Q: What surface does this minibinder cover on its target, a cyclic diguanosine monophosphate-binding protein from Pseudomonadota?

The target sequence is: MNIPSQGCQRLFSRVPFHAPVRLHLTNQTLDVELLDIALRGALVRIDTAAPVALQEPCRLVLPLATEEDSIEMHGVVVHLEGPNVGISCQDIDVASLTSLRRLLELNTGDAELMDRELSLLFAKR

The starting binder is: QYVRLIVNGKGVSAKELREIIKKHNPKLLEYIIKFEKKSDDKVIIYLKKDEDFLDIALIIMQVLKSNGYNVRLDLSQ

A: It covers a strand edge, a neighboring helix and nearby loops. The binder's fourth strand and the following loop pair with the backbone of target Gln90 and Ile92, while its third helix lies against target Val94, Leu97 and Arg101. All structures and outcomes here are computed, so experiments might tell a different story.

Q: With the starting binder as the reference, what does F53Y/L54A do?

A: Predicted affinity is about the same, so the reference stays. In the binder's third helix, Phe53 only grazes target Cys8, whereas Tyr53 rests against Leu39. Ala54 trades the leucine's contacts with target Leu11 and Leu97 for Phe12. These gains and losses may offset each other.

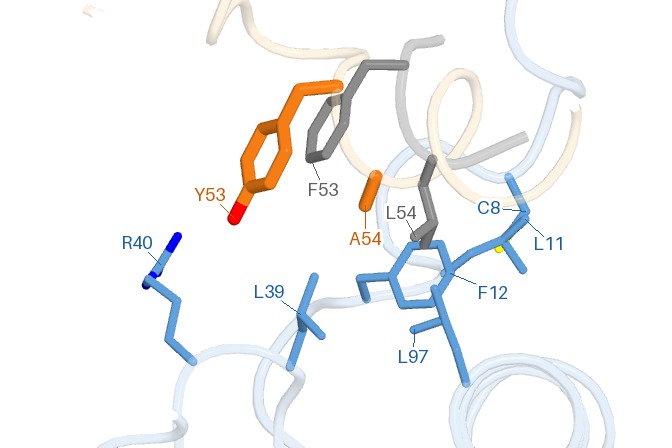
F53Y/L54A is shown near target Cys8, Leu11, Phe12, Leu39 and Leu97, with old side chains gray, new ones orange and target residues blue. In every panel, a dashed line is a polar contact in that particular model; only those that persist from model to model count as bonds in the text.

Q: What about K65R/D74E?

A: It is computed to be strongly unfavorable. In the reference, Lys65 in the third helix touches target Val94, and Asp74 in the fourth strand skims Gln90 and Asp91. The mutant cannot be placed reliably on the target, so contacts do not explain why these charge-preserving replacements cost so much.

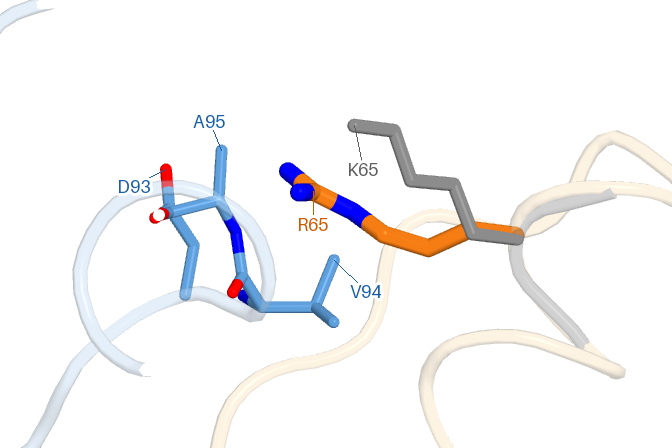
K65R is overlaid on the reference pose beside target Asp93, Val94 and Ala95.

Q: How does N25F/L54A fare?

A: Predicted affinity decreases. Binder loop residue Asn25 has no lasting contact, but Phe25 reaches target Arg125, and Ala54 again exchanges Leu11 and Leu97 for Phe12. The binder shifts, with its Arg72 leaving target His74 and its Leu73 leaving Leu97. Those losses also occur in F53Y/L54A, so they alone cannot explain the decrease.

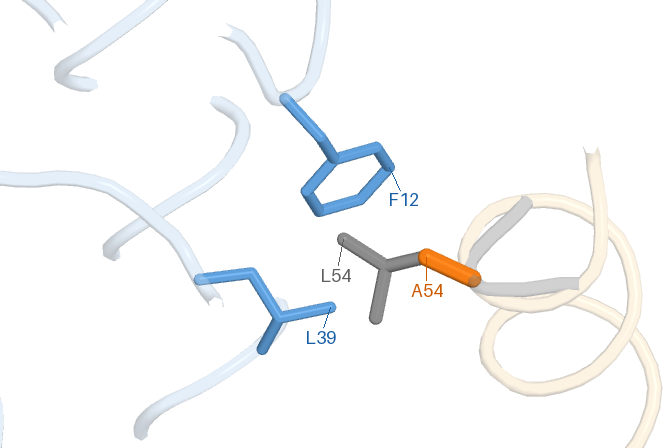
L54A appears near target Phe12 and Leu39, with the old binder overlaid on the new pose.

Q: And L73G/L75S?

A: Predicted affinity decreases sharply. Binder Leu73, in the fourth strand, lies against target Leu97, and Leu75 just beyond it meets Leu39 and Cys89. Both also form backbone hydrogen bonds to the target strand. The mutant has no dependable pose, plausibly because glycine and serine remove the nonpolar bulk that shelters this pairing.

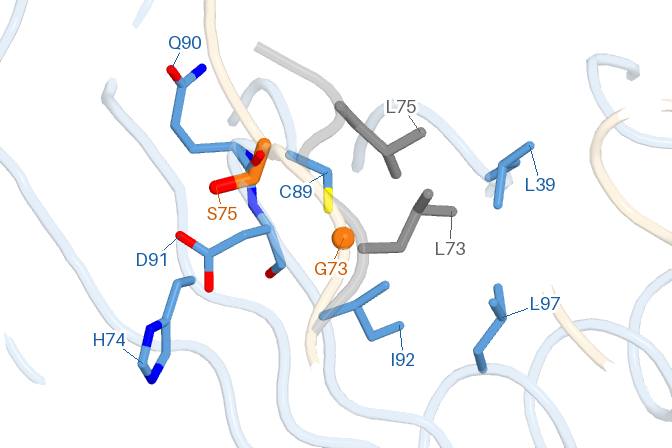
L73G/L75S is overlaid on the reference pose near target Leu39, Cys89, Gln90, Ile92 and Leu97.

Q: What happens with E51Y?

A: It is computed to be roughly neutral. This binder loop position only brushes target Ser5 and Cys8 as either glutamate or tyrosine, so the ring seems to add little.

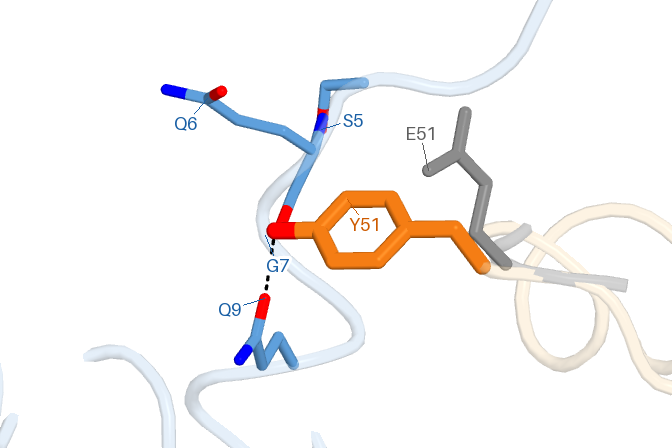
E51Y is shown with target Ser5, Gln6, Gly7 and Gln9.

Q: What does F53Y/L75W do?

A: Predicted affinity increases, and this mutant becomes the reference. Binder Tyr53 now meets target Phe12. Trp75 keeps the leucine's contacts with target Leu39 and Cys89 and its backbone bond to Gln90. It loses the hydrogen bond to Arg40 but spreads across Arg40, Asp91 and Ile92. The broad indole may fill this patch better, though neither replacement is tested alone.

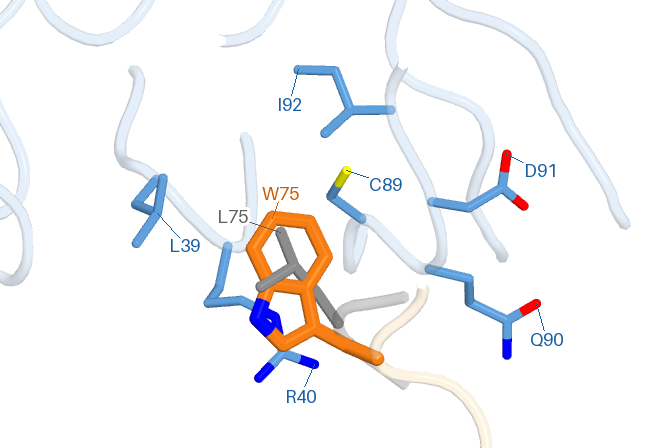
L75W is shown among target Leu39, Arg40, Cys89, Gln90, Asp91 and Ile92.

Q: On that background, what about L58I?

A: It is computed to be favorable, and it joins F53Y/L75W in the reference. In the binder's third helix, both leucine and isoleucine sit against target Leu97 and Arg101. Nearby, binder Met61 regains a contact with target Asp93 that the previous step lost. The different branching may let the helix seat more snugly.

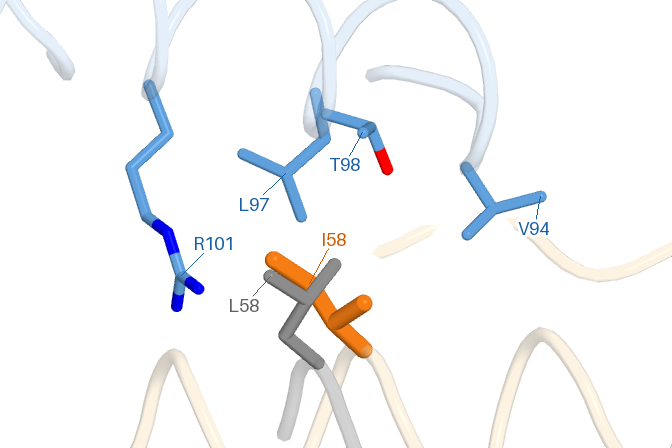
L58I is shown facing target Val94, Leu97, Thr98 and Arg101.

Q: How does V71P compare?

A: Predicted affinity hardly moves, and the reference is kept. Binder Val71, in the fourth strand, makes only glancing contact with target Asp93 and Val94. Proline is similarly peripheral, which may be why it is tolerated.

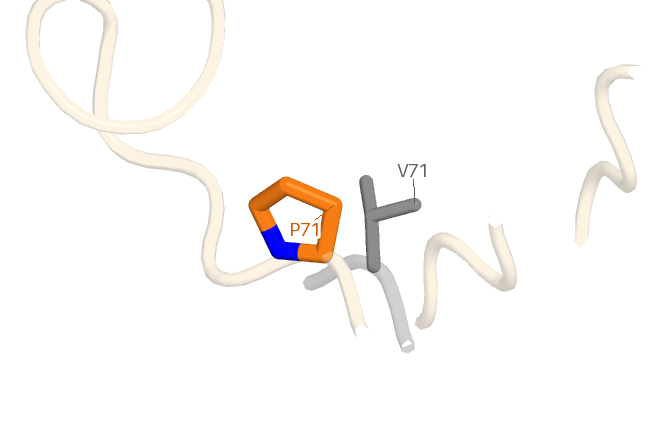
V71P is shown with no target residue close enough to draw.

Q: And E51G?

A: This replacement is computed to be highly unfavorable. The faint contact with target Ser5 and Cys8 disappears, and binder Leu54 loses the packing it has on target Leu97 and Arg101 in the reference. Since tyrosine is tolerated here, lost charge is an unlikely cause. Glycine may instead loosen the loop leading into the third helix.

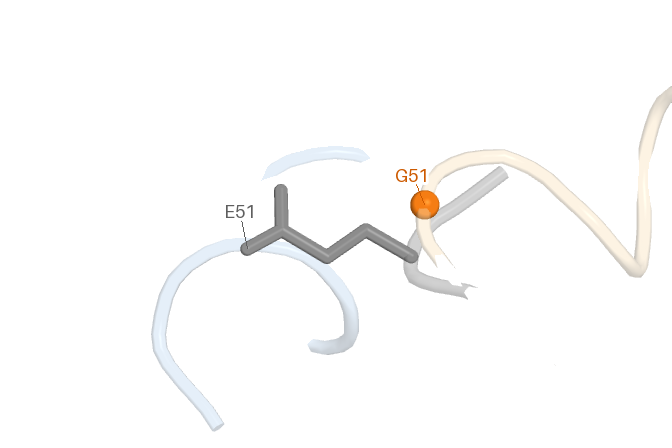
E51G is shown with the old binder overlaid on the new pose and no target residue near enough to draw.

Q: What comes of E51S/D55Y?

A: Predicted affinity decreases greatly. Binder Ser51 scarcely reaches target Cys8. In the third helix, Asp55 forms a salt bridge with target Arg101, whereas Tyr55 hydrogen-bonds to the Cys8 backbone and touches Met114, Glu117 and Leu118. Binder Leu54 also leaves Arg101. The new contacts may not repay the lost charge pair, although the serine could contribute.

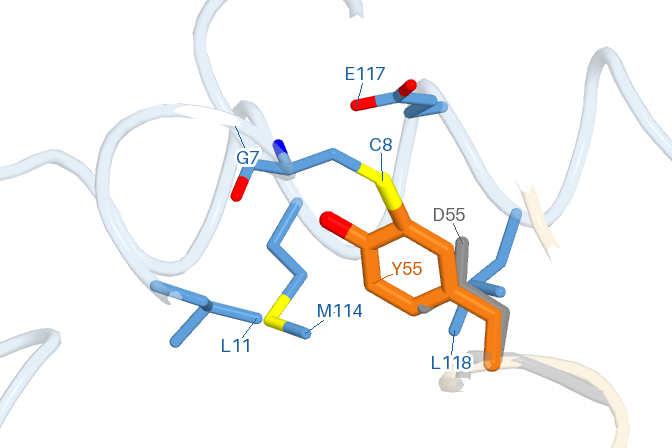
D55Y appears near target Cys8, Met114, Glu117 and Leu118, with the old binder overlaid on the new pose.

Q: What about H24E/E51Y?

A: There is no clear change in predicted affinity. Position 24, in the binder's first helix, has no stable target contact before or after. Tyr51 leans on target Gln9 without apparent benefit.

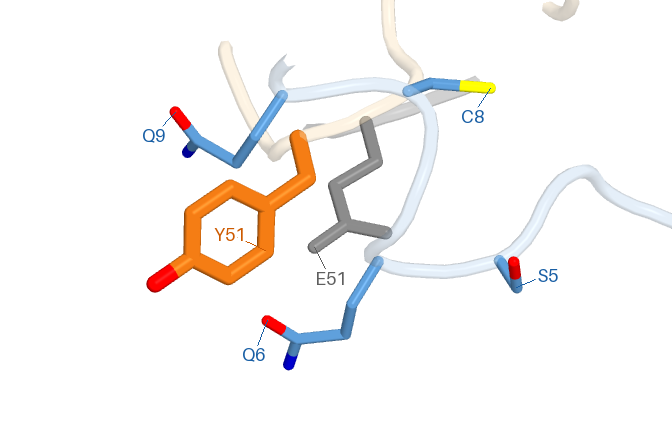
E51Y is shown beside target Ser5, Gln6, Cys8 and Gln9.

Q: And K15Q/E51Y?

A: The pair is computed to be about neutral. Position 15, also in the first helix, stays off the interface. Tyr51 now meets target Arg10, and its changing partners suggest that it has no defined pocket.

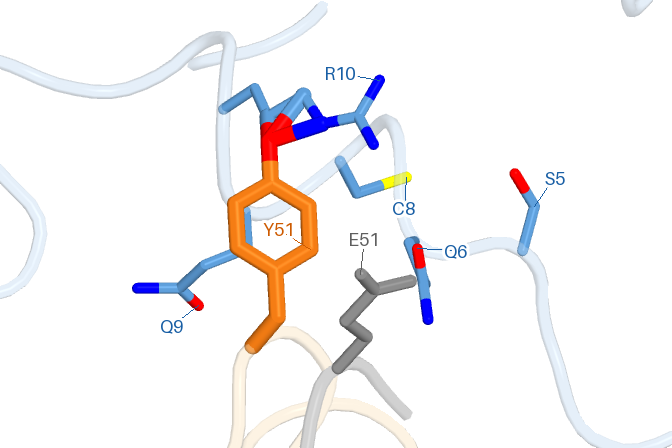
E51Y is shown near target Ser5, Cys8, Gln9 and Arg10.

Q: What does Q77N do?

A: Predicted affinity stays level, and the reference stands. Neither amide side chain at the binder's C-terminus holds a contact with the target.

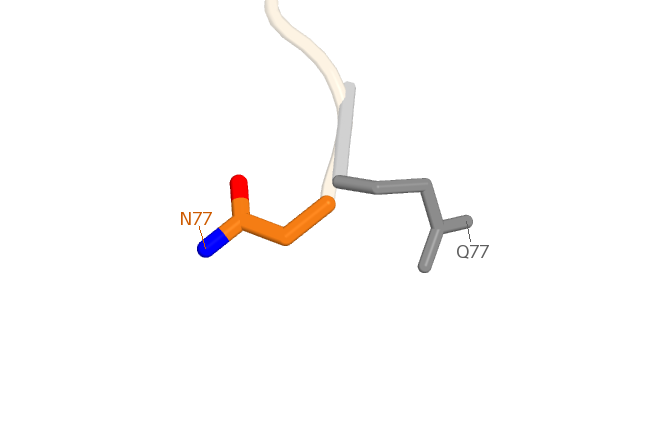
Q77N is shown with the old binder overlaid on the new pose and no target residue in drawing range.

Q: How does D55Y/D74H fare?

A: It is computed to be very unfavorable. Binder Tyr55 bonds to the backbone of target Gly7 and lies against Arg101 and other residues, but the salt bridge is gone. Histidine at binder position 74 removes a negative charge near target Asp91 and bonds to the Gln90 backbone, while binder Arg72 loses its hydrogen bond to the target's His74. Both mutants containing D55Y fare badly, which implicates the salt bridge without isolating it.

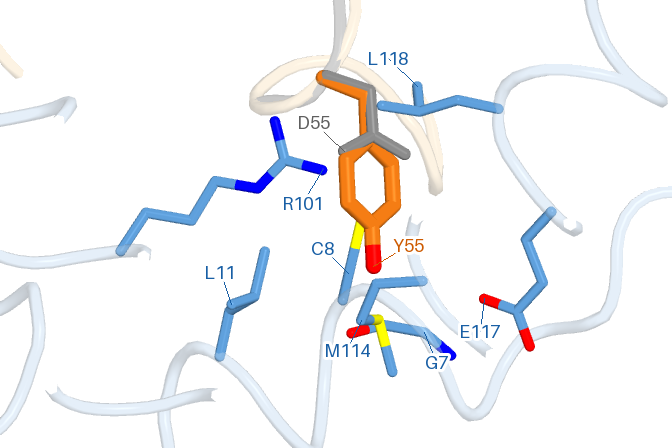
D55Y appears among target Gly7, Cys8, Leu11, Arg101, Met114 and Leu118, with the old binder overlaid on the new pose.

Q: What about V12I/D74I?

A: Predicted affinity decreases steeply. Binder loop position 12 makes no steady contact either way. Ile74 still touches target Asp91, without the aspartate's like charge, but binder Trp75 trades target Ile92 for Gln90, and Ser76 loses Gln90. Disturbed packing may outweigh any relief of repulsion, or V12I may affect the binder's own fold.

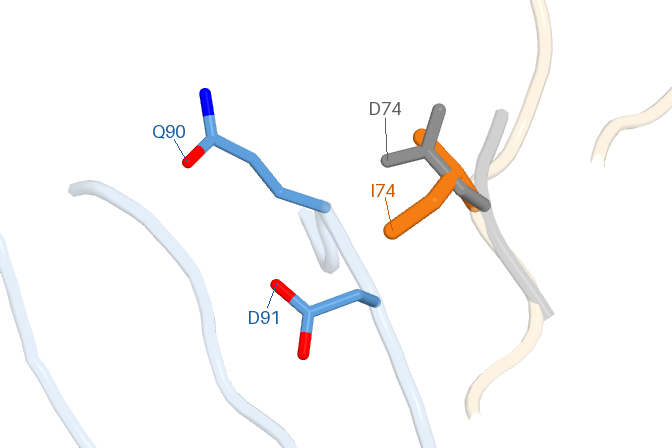
D74I appears beside target Gln90 and Asp91, with the old binder overlaid on the new pose.

Q: What happens with I58K?

A: It is computed to be strongly unfavorable. Binder Ile58 nestles against target Leu97 and Arg101, whereas the mutant finds no trustworthy placement. Lysine would probably bury a positive charge against the leucine and close to the positive arginine.

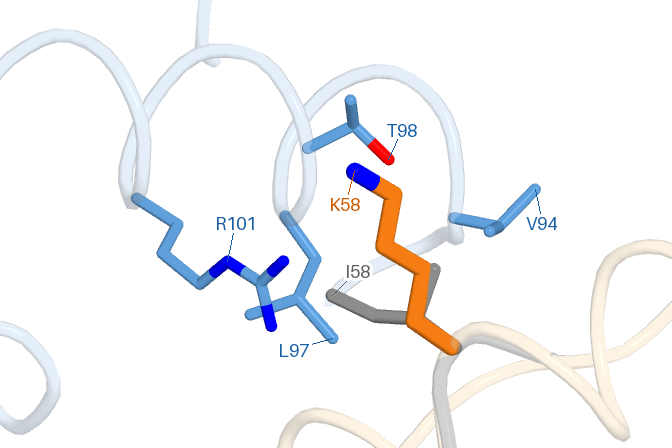
I58K is overlaid on the reference pose facing target Val94, Leu97, Thr98 and Arg101.

Q: And E51Y/L73K?

A: Predicted affinity decreases by a wide margin. No reliable pose emerges to preserve binder Leu73's backbone pairing with target Ile92 or its contact with Leu97. Because E51Y is tolerated in other mutants, the likelier cause is a charged lysine at this nonpolar site.

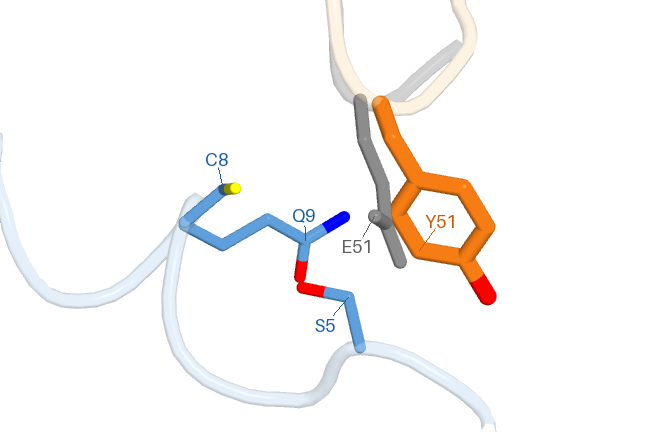
E51Y is overlaid on the reference pose near target Ser5, Cys8 and Gln9.

Q: Which design is best overall?

A: It is the one carrying F53Y/L58I/L75W. Its predicted affinity is far above that of the start, and its interface is modelled with confidence.

Its sequence is: QYVRLIVNGKGVSAKELREIIKKHNPKLLEYIIKFEKKSDDKVIIYLKKDEDYLDIAIIIMQVLKSNGYNVRLDWSQ

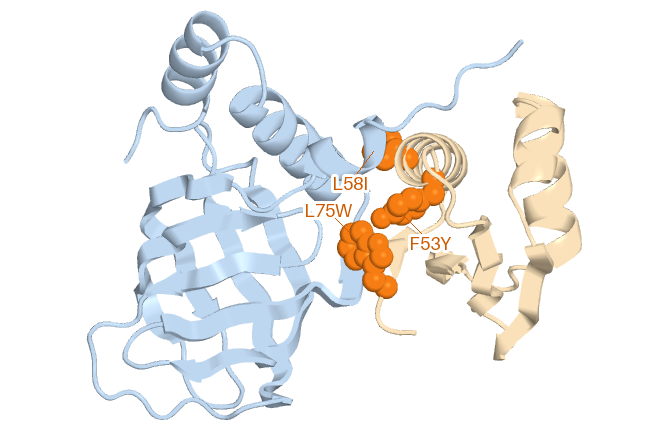
The whole complex shows the target in pale blue and the binder in pale orange, with the F53Y/L58I/L75W side chains as orange spheres.

Q: What does this target want from a binder?

A: The predictions favor backbone pairing with target Gln90 and Ile92, flanked by nonpolar side chains: binder Leu73 against Leu97, and a large residue at position 75 over Leu39 and Cys89. Tryptophan there is favored together with Tyr53. Binder Arg72 adds a salt bridge to target Asp91 and a hydrogen bond to His74.

On the binder's helix, they favor Ile58 against target Leu97 and Arg101, with Leu54 alongside, Met61 on target Val94, and an acidic Asp55 paired with Arg101. They disfavor lysine at binder position 58 and probably 73, shrinking 73 and 75 together, and glycine at 51. Every mutant replacing Asp55 or Asp74 is also computed to be far worse, though each carries a second replacement. Changes at the fringe, such as binder positions 15, 24, 71 and 77, offer no predicted gain.